Scientist: The target is the PTS lactose/cellobiose transporter subunit IIA from Atopobiaceae: MTPDELNELSCMLIAYAGEAYAHFNKAIDLASEGDFEASDREVSEGREAIATAHKSQISLLQADATDGVSGMGVLAVHAQDHLMNAMSFENTAKRIVALYRRISAIESRG

The starting nanobody, numbered sequentially along its chain, is: EVQLVESGGGLVQAGGSLRLSCVASGITSSIYALAWYRQPPGNERDWVATIVERYTAYADSVKGRFTVSRDNAKNTLYLQMNSLEPEDTATYYCWDHSRKIWGQGTLVTVSS

Predicted starting complex, target first:
Amino acid sequence: MTPDELNELSCMLIAYAGEAYAHFNKAIDLASEGDFEASDREVSEGREAIATAHKSQISLLQADATDGVSGMGVLAVHAQDHLMNAMSFENTAKRIVALYRRISAIESRG
Amino acid sequence: EVQLVESGGGLVQAGGSLRLSCVASGITSSIYALAWYRQPPGNERDWVATIVERYTAYADSVKGRFTVSRDNAKNTLYLQMNSLEPEDTATYYCWDHSRKIWGQGTLVTVSS
Repeated sequence: MTPDELNELSCMLIAYAGEAYAHFNKAIDLASEGDFEASDREVSEGREAIATAHKSQISLLQADATDGVSGMGVLAVHAQDHLMNAMSFENTAKRIVALYRRISAIESRG
Repeated sequence: EVQLVESGGGLVQAGGSLRLSCVASGITSSIYALAWYRQPPGNERDWVATIVERYTAYADSVKGRFTVSRDNAKNTLYLQMNSLEPEDTATYYCWDHSRKIWGQGTLVTVSS
């Protein structure tokens, strides 16, 4: 894997991780507005972005195993951090959406 | 829908400068990654530069000569190209990594 290929893959990983994170934030916002159908679609879009990011991550892990530490730059390390943040946020976002569903149900009885 | 439109290409002598623009329409997300690729005549598209959030990355062949930037208020991606060489002759394309869409391209010709 060339340095250009490594940097390109790192940017792709950051991009898809960022999209996933944005989708999960949007899902929360939509749930807060009571639009749970749109919220669920955003959660699904976020999971798809994570799946796409995993393809780039596999390539980076294979390059690291071959080239070792000297073959991985700071950008690649940042890319992994972005993916981990997005994956961690998925579960939290789903729990917050579920909370808004419960609040909506309570408000309907009031 | 998202559309990308490049502009700013043209004929320039070696050592000269050009600034390319890519206007993105239909983008509703505040987070997105945009890139420049180029396709030299008779060759495949090569990665040039990417900007995502606050991070930028460049192909080794353009590092120090090209600068990518964006104006989020205008949804516009820029490529400032300095110290141009004949090898930089190519059609330059804007690419959205998340949505997998290309612009139409803008031709840059660098004469020796």

Colleague: All structures and binding outcomes here are computer predictions, not measurements.

Scientist: What does p.Thr50Pro/p.Ser98Thr do to the nanobody?

Colleague: The modelled interaction gets weaker. In the starting design, Thr50 in CDR2 rests against target Cys11, and Ser98 in CDR3 hydrogen-bonds to target Glu19. The variant has no reliable placement on the target. Proline may distort the backbone, but the two effects can't be separated.

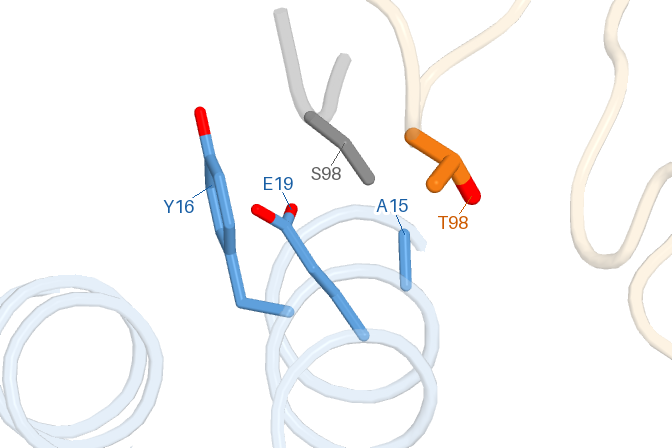
The p.Ser98Thr site, with the old side chain gray, the new one orange, and target Ala15, Tyr16 and Glu19 blue. The close-ups each come from a single predicted structure, whose polar contacts are dashed; the discussion ignores those that don't recur across predictions.

Scientist: What about p.Arg99Leu in CDR3?

Colleague: The calculation is essentially indifferent, so the starting design remains the current lead. Neither side chain holds a lasting contact with the target. Elsewhere, binder Asp60 gains packing against target Asp4, while Tyr37 loses its packing against target Glu8 and His97 its backbone hydrogen bond to target Tyr16.

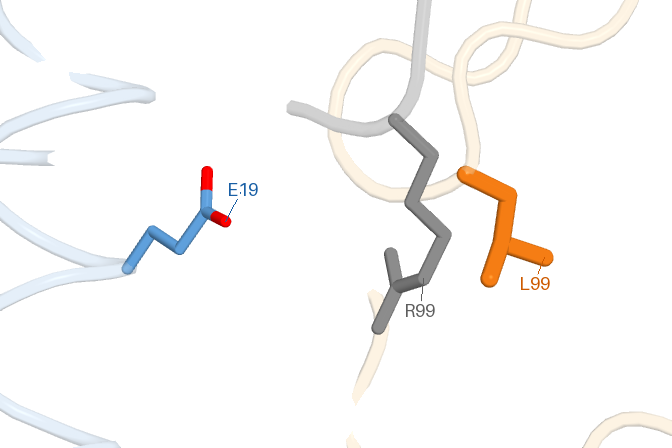
The p.Arg99Leu mutation, with target Glu19.

Scientist: And p.Glu53Ile/p.Tyr55Trp, both in CDR2?

Colleague: That pair is disfavored by the calculation. In the current lead, Glu53 grazes target Gly18 and His82, and Tyr55 leans on target His78. The variant's binding position is uncertain. Either the lost charge or the larger ring could be responsible.

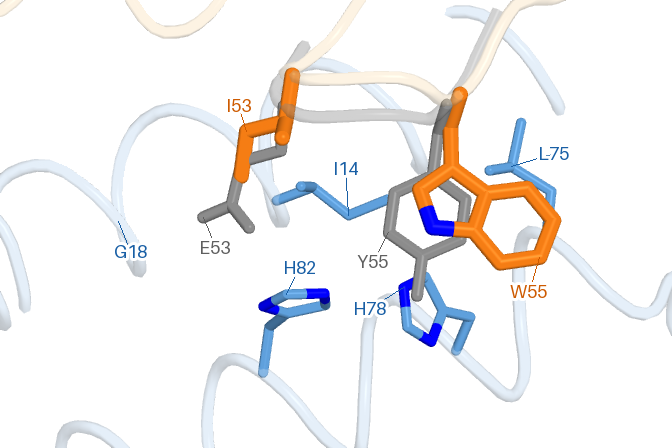
The p.Glu53Ile/p.Tyr55Trp mutations, with target Ile14, Gly18, Leu75, His78 and His82.

Scientist: How does p.Thr50Ile/p.Tyr55Asp fare?

Colleague: Predicted binding weakens, and no dependable complex emerges. Isoleucine replaces the small polar residue facing target Cys11, and aspartate removes the ring lying against target His78. Losing that broad surface may be costly, though neither mutation is isolated.

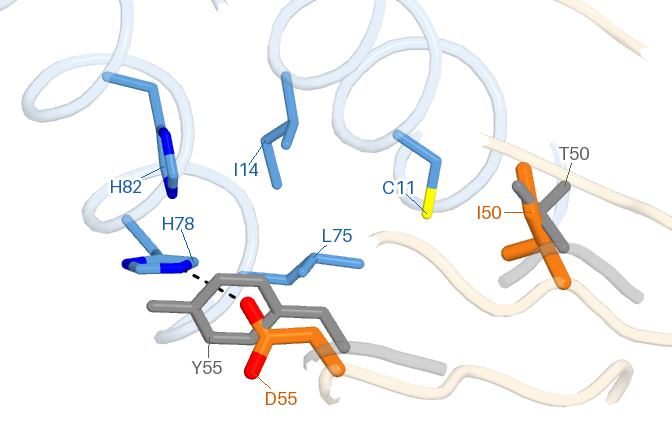
The p.Thr50Ile/p.Tyr55Asp mutations, with target Cys11, Ile14, Leu75, His78 and His82.

Scientist: What happens with p.Ala59Pro?

Colleague: The calculation disfavors it. Ala59 in CDR2 only brushes target Asp4, yet with proline the model can't settle on an arrangement. So faint a contact explains little. Proline may disturb the backbone beside Asp60, which hydrogen-bonds to that same Asp4.

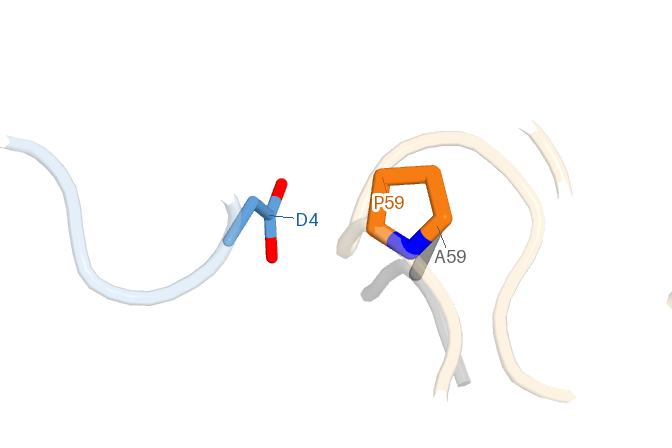
The p.Ala59Pro mutation, with target Asp4.

Scientist: And p.Ala57Met?

Colleague: It gives a weaker modelled interaction. Ala57 in CDR2 lies just within reach of target Asn7, Cys11 and Leu75, and with methionine the docking is unreliable. The long side chain may need more room than those residues leave.

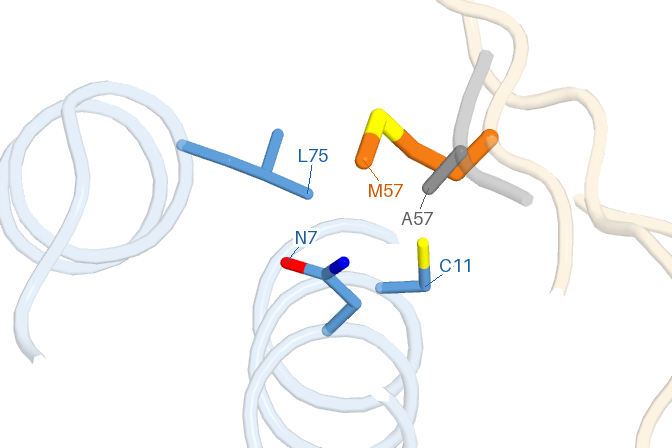
The p.Ala57Met mutation, with target Asn7, Cys11 and Leu75.

Scientist: What comes of p.Val52Ala/p.Tyr58Leu/p.Ala59Asn in CDR2?

Colleague: This variant is disfavored, and its placement is unclear. In the current lead, Val52 nestles against target Ile14 and Ala15. Tyr58 skims target Asp4 and Asn7, and Ala59 skims Asp4. Trimming the valine plausibly costs hydrophobic contact, but the other mutations may contribute.

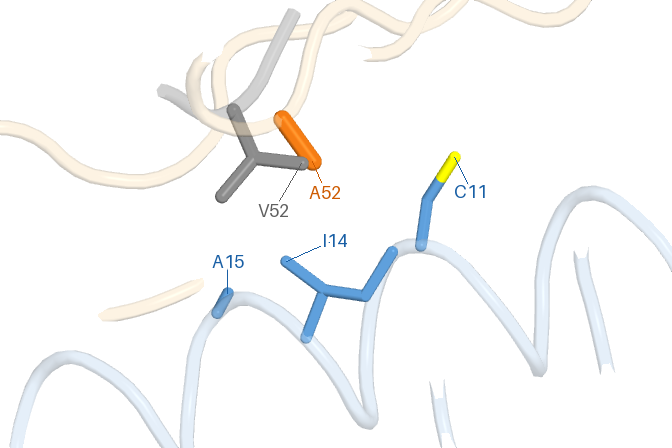
The p.Val52Ala mutation, with target Cys11, Ile14 and Ala15.

Scientist: What does p.Glu53Asp do?

Colleague: The modelled interaction gets much stronger, and this becomes the current lead. Aspartate keeps the charge but is one methylene shorter. It loses the faint contact with target Gly18 and still just reaches target His82. The gain appears next door, where binder Tyr55 now also lies against target Ile14 and Leu75. The shorter side chain may let CDR2 settle onto that hydrophobic patch.

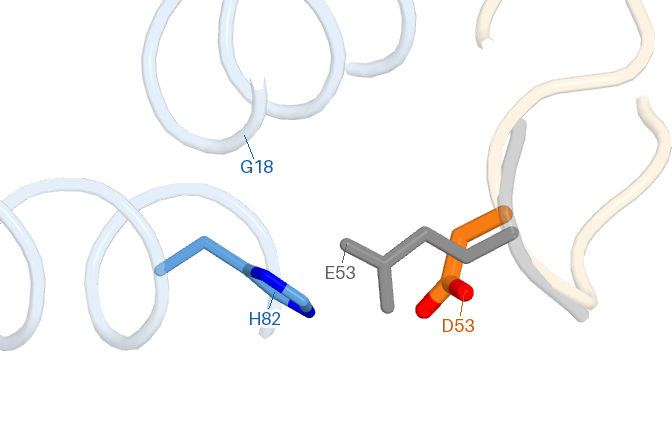
The p.Glu53Asp mutation, with target Gly18 and His82.

Scientist: From there, what about p.Tyr32Phe/p.Ser98Asp?

Colleague: The calculation prefers the current lead. There, Tyr32 in CDR1 covers target Ala15 and Gly18, and Ser98 now only grazes target Glu19. The variant sits differently on the target: Phe32 has no consistent partner, and Asp98 hydrogen-bonds to target His78.

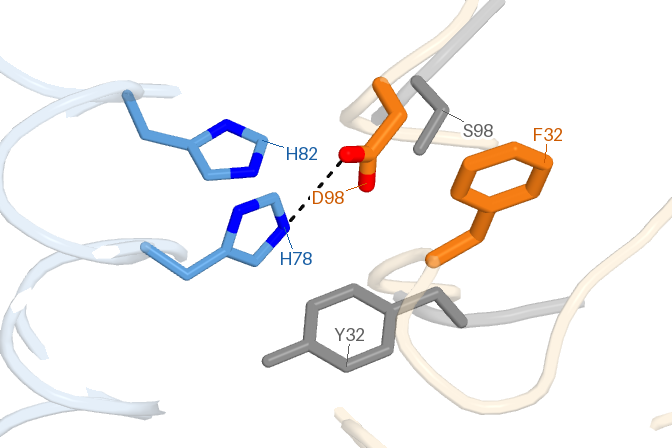
The p.Tyr32Phe/p.Ser98Asp mutations, with target His78 and His82 and the old binder laid onto the new pose.

Scientist: And p.Tyr32Ser/p.Tyr55Val/p.Ala59Tyr?

Colleague: Predicted binding falls sharply, with no trustworthy placement. The variant removes the ring over target Ala15 and Gly18 and the one against target Ile14, Leu75 and His78, and adds bulk near target Asp4. Valine probably can't span what Tyr55 does, but the blame can't be assigned.

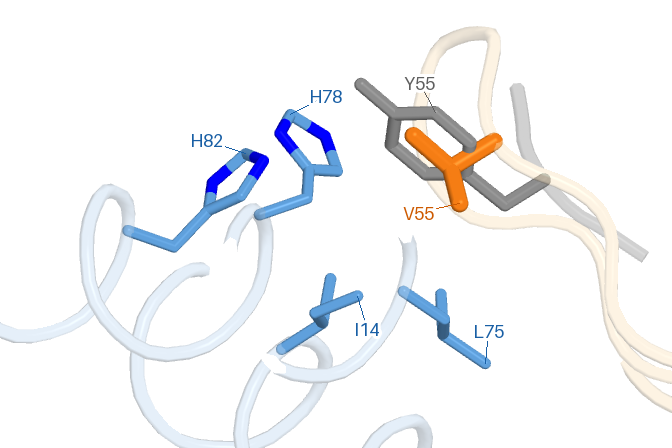
The p.Tyr55Val mutation, with target Ile14, Leu75, His78 and His82.

Scientist: What about p.Ser98Asp by itself?

Colleague: Alone, it also weakens the modelled interaction. The binder again shifts, trading serine's light contact with target Glu19 for hydrogen bonds from aspartate to target His78 and His82. Repulsion from Glu19 is a likely cause. New hydrogen bonds needn't help when the whole interface rearranges around them.

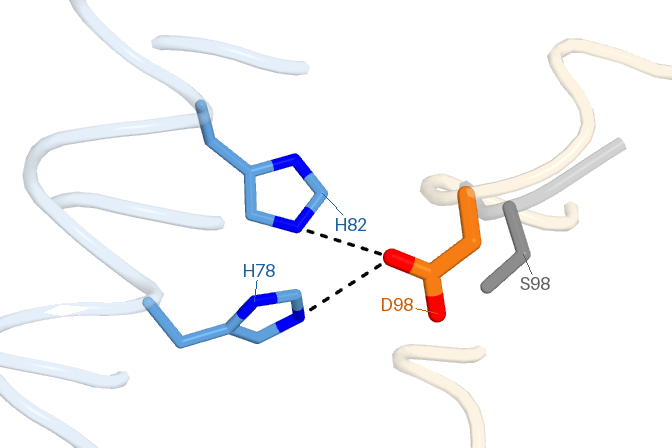
The p.Ser98Asp mutation, with target His78 and His82 and the old binder laid onto the new pose.

Scientist: How does p.His97Tyr/p.Ser98Lys do?

Colleague: It is favored by the calculation and becomes the current lead. Tyr97 keeps histidine's contacts with target Met12 and Ala15, and adds both packing and a backbone hydrogen bond with target Tyr16. Lys98 lies along target Glu19, and binder Lys100 gains packing against Tyr16. A larger ring and a positive charge beside an acid both seem suitable, though neither is tested alone.

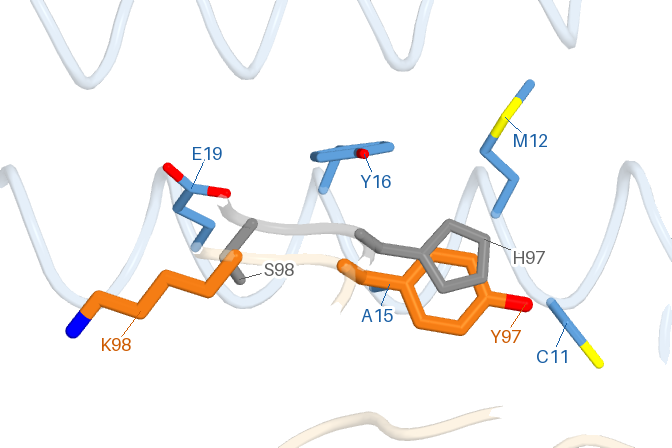
The p.His97Tyr/p.Ser98Lys mutations, with target Cys11, Met12, Ala15, Tyr16 and Glu19.

Scientist: What about p.Tyr32Ile/p.Ala33Leu/p.Thr50Glu?

Colleague: The calculation strongly disfavors it and finds no convincing arrangement. In the current lead, Tyr32 meets target Ile14, Ala15 and Gly18, Ala33 meets Ala15, and Thr50 meets Cys11. Leucine may crowd a close fit, and glutamate may bury a charge against the cysteine.

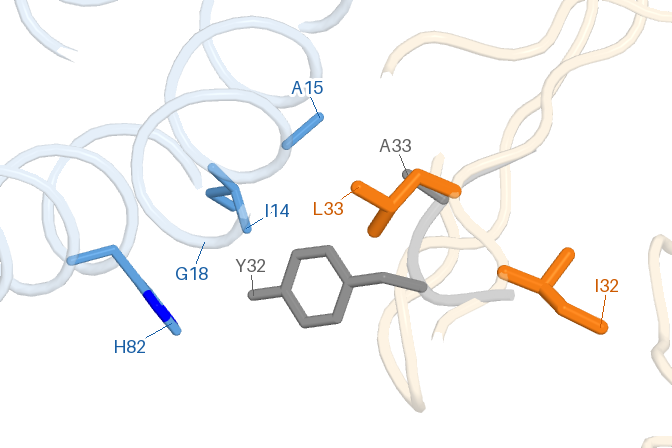
The p.Tyr32Ile/p.Ala33Leu mutations, with target Ile14, Ala15, Gly18 and His82 and the variant laid onto the earlier design's pose.

Scientist: And p.Tyr32Phe/p.Ala59Val/p.Tyr97His?

Colleague: The modelled interaction gets much weaker. Phe32 leaves target Ile14 and Ala15, keeps Gly18 and picks up Glu19. Val59 presses on target Asp4, which alanine only skimmed. His97 retains target Met12, Ala15 and the backbone hydrogen bond to Tyr16, but loses the packing against Tyr16. That suggests Tyr97 is useful, without isolating it.

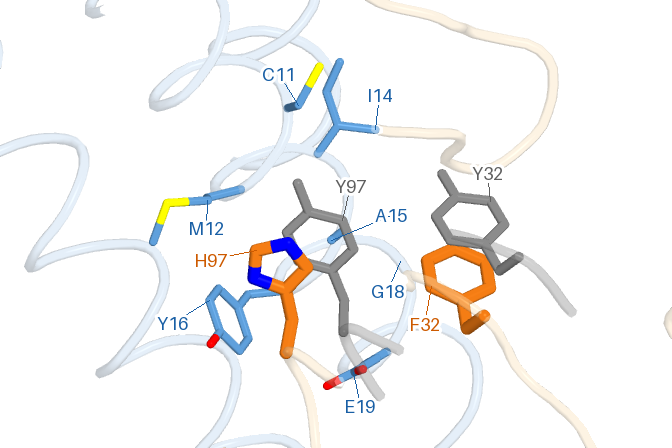
The p.Tyr32Phe/p.Tyr97His mutations, with target Cys11, Met12, Ile14, Ala15, Tyr16, Gly18 and Glu19.

Scientist: What does p.Tyr32Phe/p.Tyr97Asn/p.Lys100Gly give?

Colleague: A large drop in predicted binding, with the binder's position unresolved. Besides removing the hydroxyl at position 32, it shrinks both CDR3 side chains that lie against target Tyr16. Asparagine and glycine offer far less nonpolar surface, which may account for the loss.

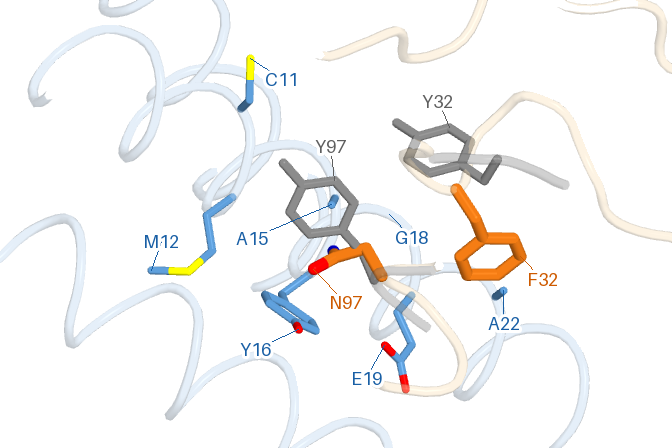
The p.Tyr32Phe/p.Tyr97Asn mutations, with target Cys11, Met12, Ala15, Tyr16, Gly18, Glu19 and Ala22 and the variant laid onto the earlier design's pose.

Scientist: And p.Tyr55Phe/p.Lys98Asp?

Colleague: It is heavily disfavored, and the binder moves. Tyr55 touches target Ile14, Leu75, His78 and His82, whereas Phe55 touches Asn7 and Leu75. Position 98 leaves target Glu19 to hydrogen-bond with His78 and His82. Aspartate alone produces a similar shift, so this says little about Tyr55's hydroxyl.

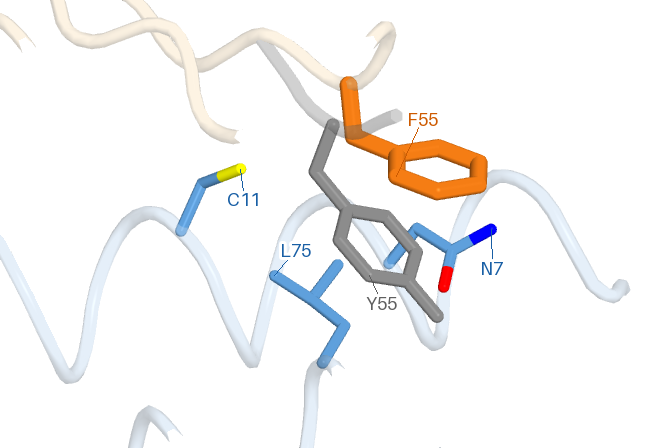
The p.Tyr55Phe mutation, with target Asn7, Cys11 and Leu75 and the old binder laid onto the new pose.

Scientist: What happens with p.Tyr32Gly/p.Thr56Ile/p.Ala57Val?

Colleague: The modelled interaction strengthens, making this the current lead. Gly32 gives up the ring's contacts and just brushes target Glu19. Position 56 has no persistent partner before or after, and binder Tyr55 loses its packing against target His82. Val57 fits against target Asn7, Cys11 and Leu75, where alanine only grazed the last two. Compact valine may fill a space that methionine overfills, though the credit can't be divided. Tyr32 appears dispensable here, so losing it need not explain the earlier setbacks.

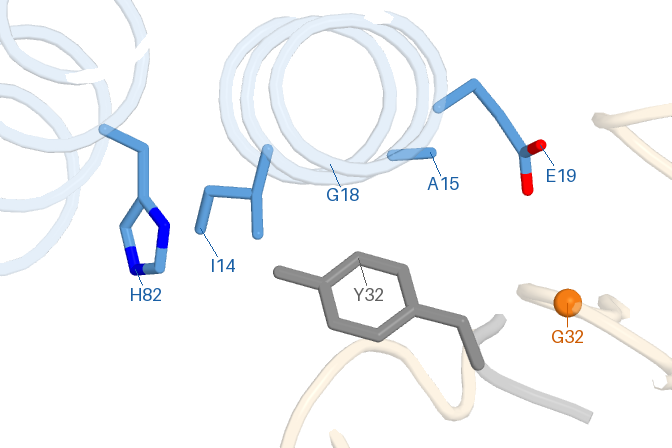
The p.Tyr32Gly mutation, with target Ile14, Ala15, Gly18, Glu19 and His82.

Scientist: Which design comes out best overall?

Colleague: That one, which carries p.Tyr32Gly/p.Glu53Asp/p.Thr56Ile/p.Ala57Val/p.His97Tyr/p.Ser98Lys. Its interface is confidently modelled, and its predicted binding is much stronger than the starting design's. Its sequence is: EVQLVESGGGLVQAGGSLRLSCVASGITSSIGALAWYRQPPGNERDWVATIVDRYIVYADSVKGRFTVSRDNAKNTLYLQMNSLEPEDTATYYCWDYKRKIWGQGTLVTVSS

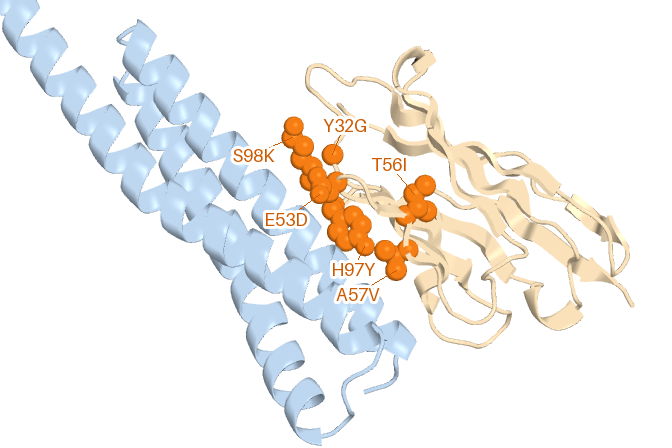
The whole final complex, with the target pale blue, the binder pale orange and the side chains that differ from the start as orange spheres.

Scientist: So what does this target want from a binder?

Colleague: The predictions favor compact, uncharged side chains against the middle of its helical face, with binder Ala33, Thr50, Val52 and Val57 together covering target Asn7, Cys11, Ile14, Ala15 and Leu75. Aromatic rings flank them: Tyr55 packs and hydrogen-bonds with target His78, and Tyr97 meets target Met12, Ala15 and Tyr16. Short Asp53 is the clearest single gain. Lysines at 98 and 100 lie against target Glu19 and Tyr16, respectively.

Framework residues hold the other end, although no variant tests them. Tyr37 hydrogen-bonds to target Glu8, Trp47 covers target Asp4, Asn7 and Glu8, and Asp60 makes a backbone hydrogen bond to Asp4 despite their like charges.

The predictions argue against aspartate at 98, methionine at 57 and proline at 59. Less certainly, because the mutations come in combinations, they discourage enlarging Ala33, replacing Thr50, or shrinking Val52, Tyr55 or Tyr97.